# Replacements in a minibinder against a 2'-5' RNA ligase family protein

## The starting design and how it sits

The starting design is a 76-residue minibinder that meets its target, a 2'-5' RNA ligase family protein from Chloroflexota, with its third strand, a loop and its second helix.

Target sequence: MFELTTSVVIAAPHEVQAIAVPIMRQYAMVNLVRFRPHITLMFPFVPFAELEAACETLYRLCNTIPPFDVTLNGYGEFPGVIYMKPANPAPIQAVFQRIFSTFPDYPPYEGQFGPDLEPHMTVASFDTLVEQPVVALPNYAPITFRVDRLHLWYGVRDADLPWLTYDVIPLRG

Starting binder sequence: MDLEEILKELGVKVEEHEETEDSEIITLSIADKNGNEDTYKFTFLIVKKASPEDREENYEEIIEAIEEFVKEAQSQ

All structures and binding changes here come from computer modelling, not measurement.

The binder's strand makes backbone hydrogen bonds to target Tyr154 and lays hydrophobic side chains against target Phe2, Phe48, Leu161 and Pro162. The loop meets target Tyr166 and Asp167. The helix runs along target Pro162, Leu164 and Thr165 and reaches target Met29, Val33 and Arg36.

Every replacement is in the binder. Each mutant is built from, and compared with, the parent sequence, meaning the best design so far.

## L45A

Leu45, on the third strand, packs against target Phe2 and Phe48. Under L45A, predicted affinity falls. Alanine keeps the backbone hydrogen bond to target Tyr154 but reaches neither ring, and binder Lys49 loses its salt bridge. A methyl group is probably too small for this hydrophobic patch.

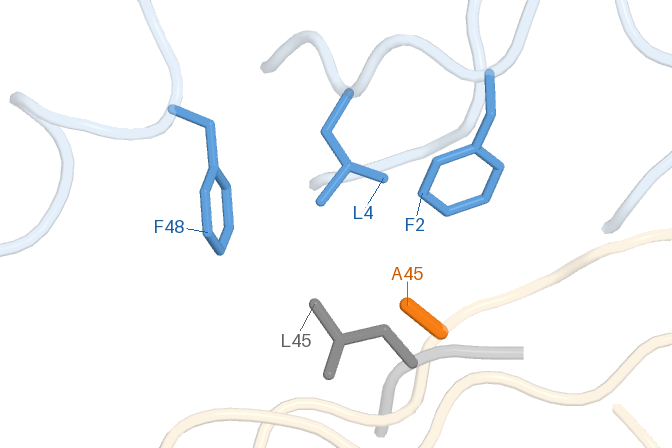
L45A beside target Phe2, Leu4 and Phe48, with the old side chain gray, the new one orange and target residues blue. In every panel, a dashed line is a polar contact in that particular model; only those that persist from model to model count as bonds in the text.

## F42N + T43I

On the same strand, Phe42 rests on target Leu161 and Thr43 on target Phe2. If tested, this mutant is expected to finish far behind the parent sequence. No reliable binding arrangement emerges. Polar asparagine seems a poor partner for leucine, but either replacement could be responsible.

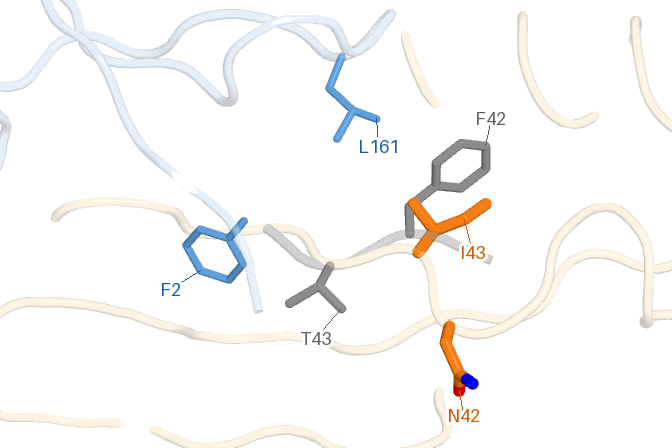
F42N + T43I, laid onto the parent's pose, with target Phe2 and Leu161.

## N58E + E68D

In the second helix, Asn58 lies against target Leu164 and Thr165 and hydrogen-bonds to the latter's backbone, while Glu68 touches target Met29. Together the replacements make predicted binding much worse, and the binder's placement becomes uncertain. Charged glutamate cannot donate a hydrogen bond as asparagine can, and aspartate is shorter and less suited to helices, so both may contribute.

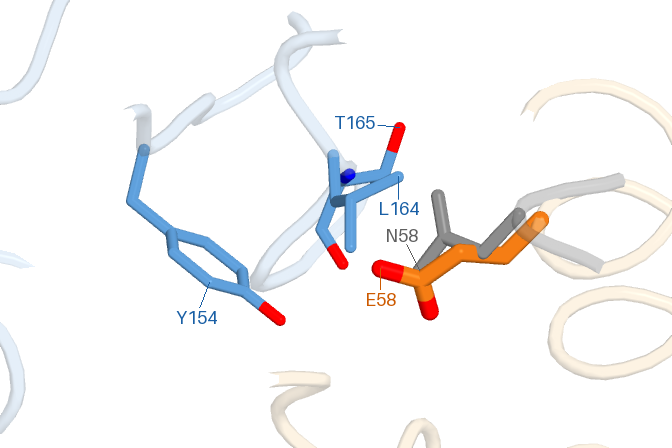
N58E, laid onto the parent's pose, with target Tyr154, Leu164 and Thr165.

## A50L + A65K

Ala50, in the loop, shares a backbone hydrogen bond with target Tyr166, and helical Ala65 sits against target Pro162. Computed affinity drops sharply with this pair. No trustworthy complex forms. A long, charged lysine may not fit where alanine sat, though its effect is not separated from the leucine's.

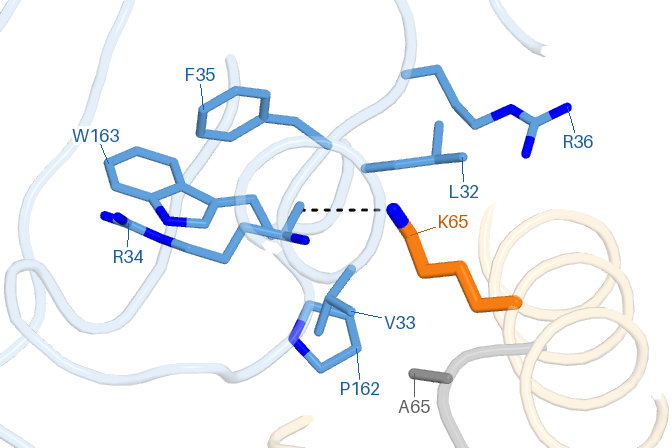
A65K amid target Val33, Phe35, Arg36, Pro162 and Trp163.

## T43Y + N58V

Thr43 contacts target Phe2, and Asn58 bonds to the backbone of target Thr165. This mutant should come out well behind the parent sequence, according to the prediction. Its position on the target is unresolved. Valine has no hydrogen-bonding side chain and tyrosine adds considerable bulk, and either might disrupt the fit.

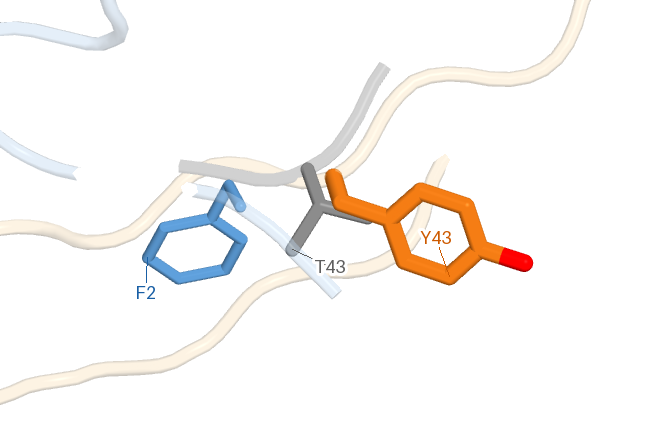
T43Y, laid onto the parent's pose, beside target Phe2.

## E64W

Helical Glu64 forms a salt bridge with target Arg36. E64W makes the modelled binding worse. Tryptophan settles against target Met29, Leu32 and Val33, while binder Asp54 ends up near the like-charged target Asp167. The added hydrophobic contact apparently does not repay the lost charge pair.

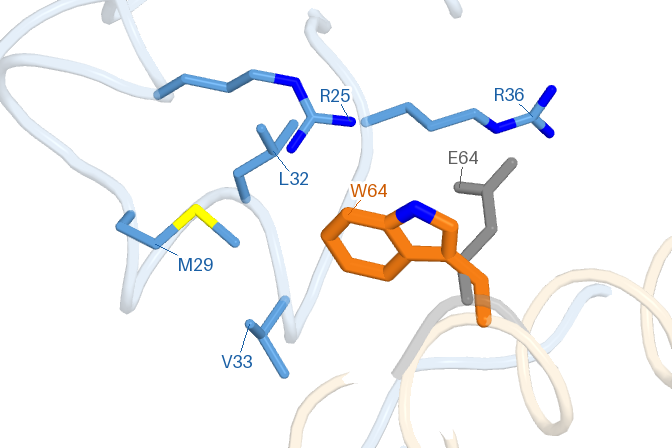
E64W with target Met29, Leu32, Val33 and Arg36.

## F42W + K49F

Phe42 covers target Leu161, while Lys49, in the loop, lies along target Tyr166 and forms a salt bridge with target Asp167. Under these replacements, predicted affinity moves steeply downward. Tryptophan still meets target Leu161 and phenylalanine still meets target Tyr166, but the salt bridge and the backbone bond of binder Ala50 disappear. Binder Asp54 again approaches target Asp167. Losing the positive charge is a plausible cause, although the tryptophan may share the blame.

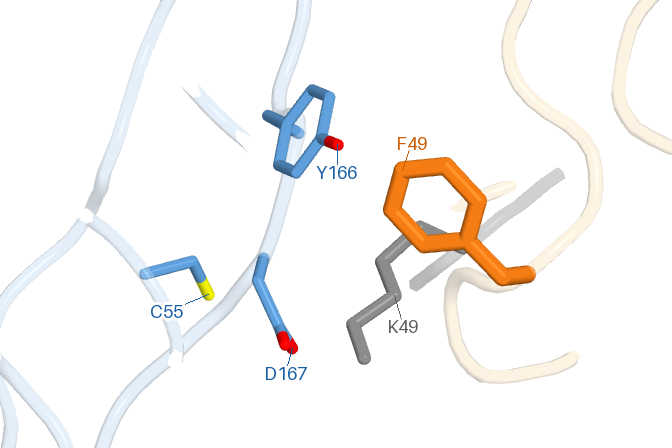
K49F with target Cys55, Tyr166 and Asp167.

## L45I + E61Q

Leu45 touches target Phe2 and Phe48, and helical Glu61 makes a salt bridge with target Arg36. If tested, this mutant is predicted to come out about level with the parent sequence. Isoleucine shifts to target Leu4 and keeps the backbone bond to target Tyr154, while glutamine hydrogen-bonds to the arginine. Binder Ala50 loses its backbone bond. Each replacement seems to offer a comparable interaction, though opposing effects could cancel. The parent sequence stays.

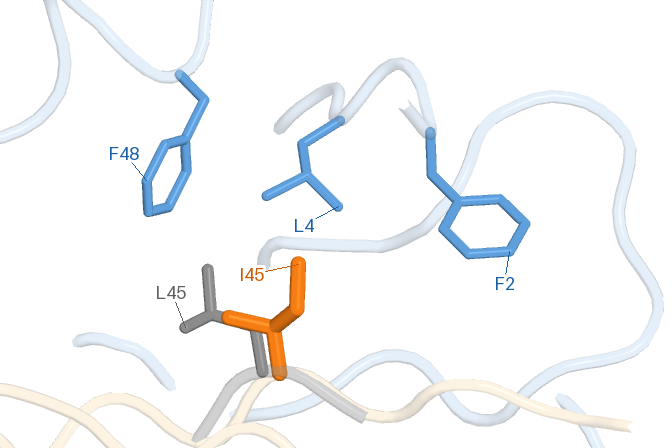
L45I with target Phe2, Leu4 and Phe48.

## A50P

Ala50 meets target Tyr166 through a backbone hydrogen bond. A50P makes the binder's predicted hold on the target far stronger. Proline gives up that bond and packs against the tyrosine, while binder Val47 loses contact with target Phe48. The ring may both supply a nonpolar surface and stiffen the loop in a suitable shape. This mutant becomes the parent sequence.

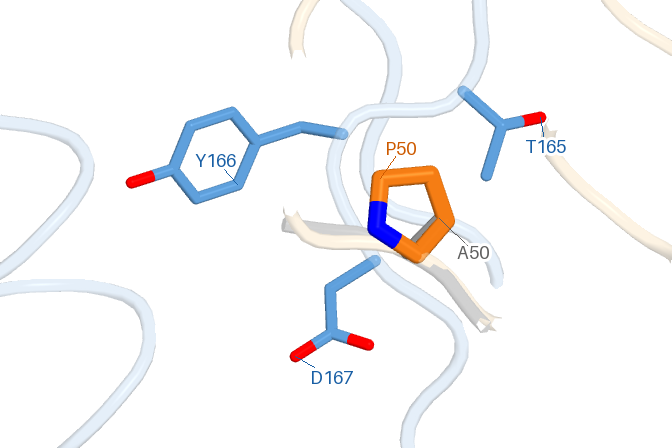
A50P beside target Thr165, Tyr166 and Asp167.

## K49S + N58Y

Lys49 pairs with target Asp167, and Asn58 tucks against target Leu164 and Thr165. With both replaced, computed affinity falls a long way. No dependable pose is found. Serine cannot keep the salt bridge, and tyrosine may be too large to bond to the target backbone as asparagine does.

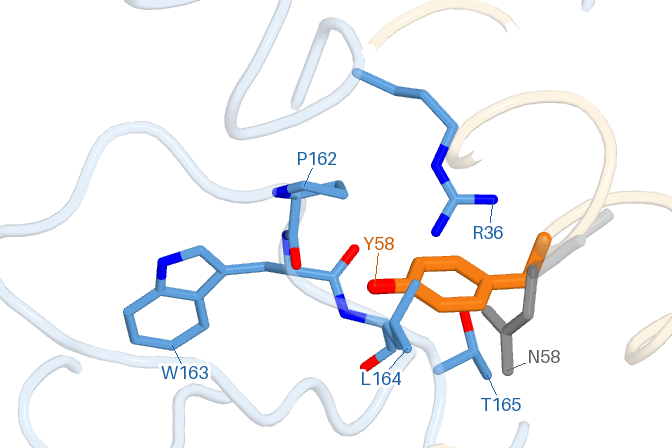
N58Y, laid onto the parent's pose, with target Arg36, Pro162, Trp163, Leu164 and Thr165.

## T43I

In the current parent sequence, Thr43 touches target Met1. This mutant is expected to finish roughly even with its parent and is not carried forward. Isoleucine contacts target Phe2 instead, apparently an equal trade. That points to F42N as the likelier problem in the earlier pair, though the parent has since changed.

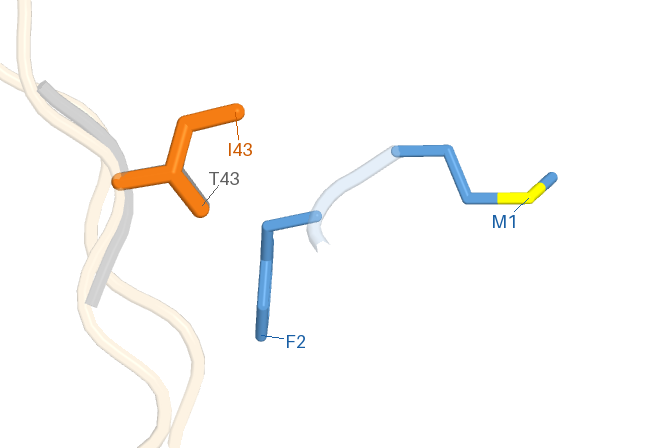
T43I beside target Met1 and Phe2.

## I25M + V47W

Ile25, on the second strand, touches target Met1. Val47, on the third, packs against target Tyr154 and Tyr166 and shares a backbone hydrogen bond with the former. These replacements make modelled binding far worse, leaving no credible docking position. Tryptophan may crowd the tyrosines and pry the strands apart, but the methionine is not tested alone.

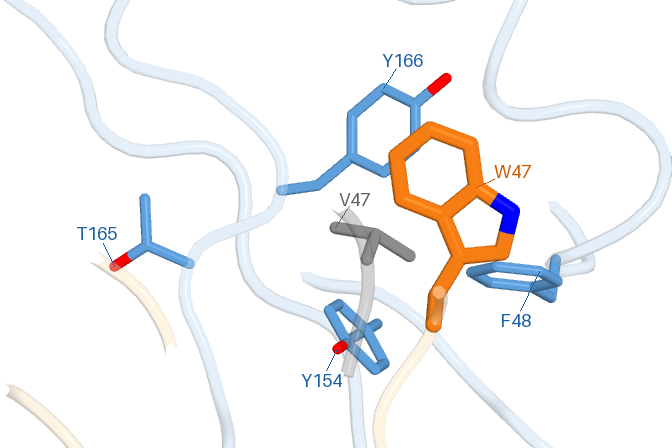
V47W among target Phe48, Tyr154, Thr165 and Tyr166.

## D54A

Asp54, in the second helix, only grazes target Val168. Under D54A, predicted affinity drops markedly. Alanine contacts target Thr165, but binder Lys49 loses both its packing on target Tyr166 and its salt bridge to target Asp167. The aspartate may help hold that lysine in position, which would explain why a residue with so little direct contact matters.

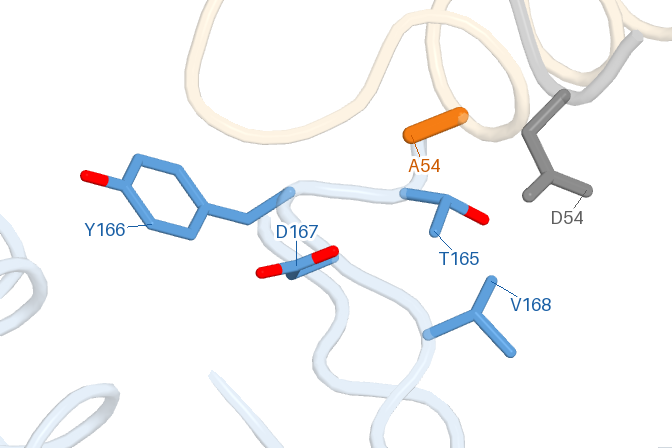
D54A with target Thr165, Tyr166, Asp167 and Val168.

## E61H + E68Y

Glu61 forms a salt bridge with target Arg36, and Glu68 lies against target Met29 and Val33. If tested, this mutant is predicted to come out ahead of the parent sequence. Histidine hydrogen-bonds to the backbones of target Val33 and Trp163 and nestles among target Phe35, Arg36 and Pro162. Tyrosine keeps the contacts of Glu68, while binder Phe69 shifts from target Leu161 to Asp160. Histidine may fill its pocket better, and an aromatic ring may suit the nonpolar patch, but neither earns the credit alone. Both join the parent sequence.

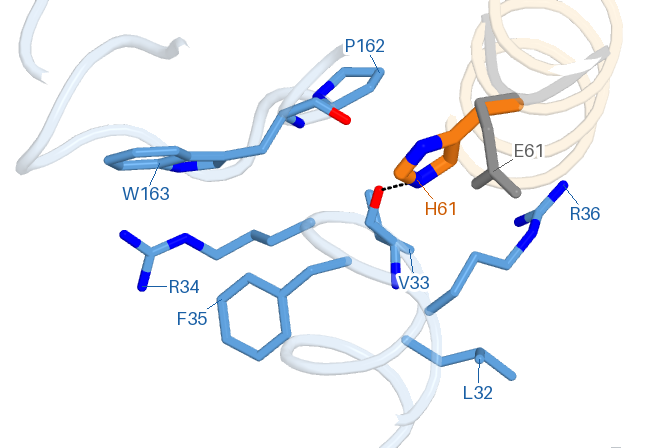
E61H amid target Val33, Phe35, Arg36, Pro162 and Trp163.

## I62V

Helical Ile62 rests on target Leu164. With I62V, the binder is predicted to bind about as before. Valine keeps that contact, and binder His61 now touches the leucine too, so the missing carbon seems dispensable. The parent sequence is unchanged.

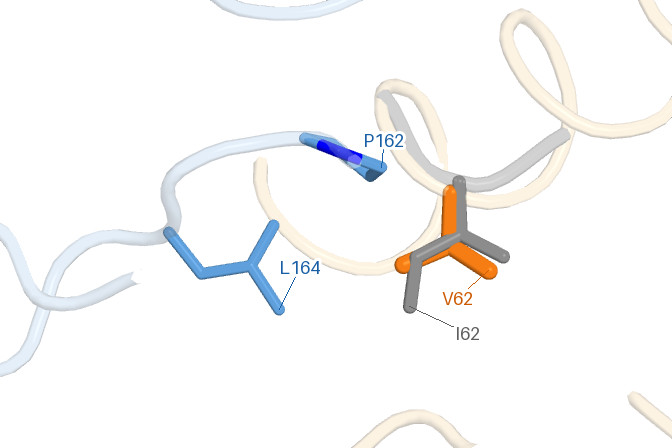
I62V beside target Pro162 and Leu164.

## E60Q

Glu60, in the second helix, just brushes target Arg36. Under E60Q, computed affinity essentially does not move. Glutamine is equally distant, suggesting that the charge here contributes little. The parent sequence is retained.

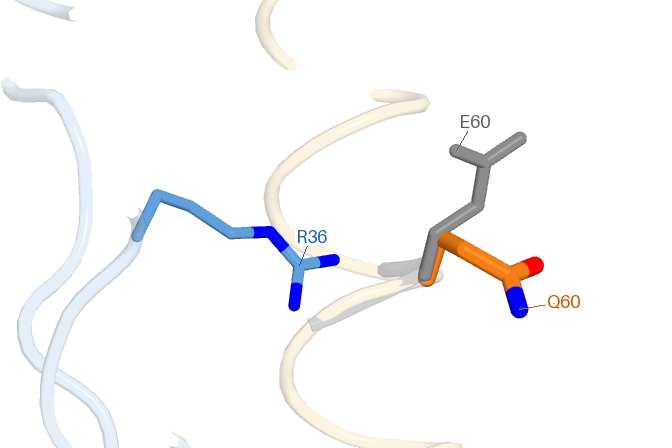
E60Q near target Arg36.

## The resulting design

The best design carries A50P + E61H + E68Y. It is predicted to bind far better than the start, with a confidently modelled interface.

Final binder sequence: MDLEEILKELGVKVEEHEETEDSEIITLSIADKNGNEDTYKFTFLIVKKPSPEDREENYEHIIEAIEYFVKEAQSQ

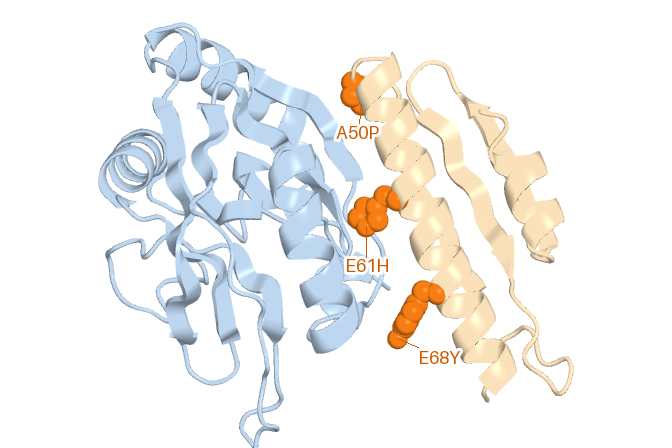
The whole final complex, with the target pale blue, the binder pale orange and the side chains of A50P, E61H and E68Y as orange spheres.

## What this target wants from a binder

The predictions favor a strand bonded to target Tyr154 and lined with hydrophobic side chains: phenylalanines at binder positions 42 and 44 over target Leu161, leucine or a similar residue at 45, and compact valine at 47. In the loop, they favor Pro50 against target Tyr166, the clearest single gain, and Lys49 paired with target Asp167, apparently supported by binder Asp54.

Along the binder's helix, they favor Asn58 at the target backbone, a branched hydrophobic residue at 62, Glu64 opposite target Arg36, small Ala65, and His61 together with Tyr68. Binder positions 43, 60 and 62 tolerate the modest single replacements tried.

The predictions argue against shrinking binder Leu45 or Asp54 to alanine, or trading the salt bridge of Glu64 for hydrophobic bulk. Replacing binder Phe42, Lys49 or Asn58, or enlarging Val47 or Ala65, also looks risky, although that evidence comes only from paired replacements.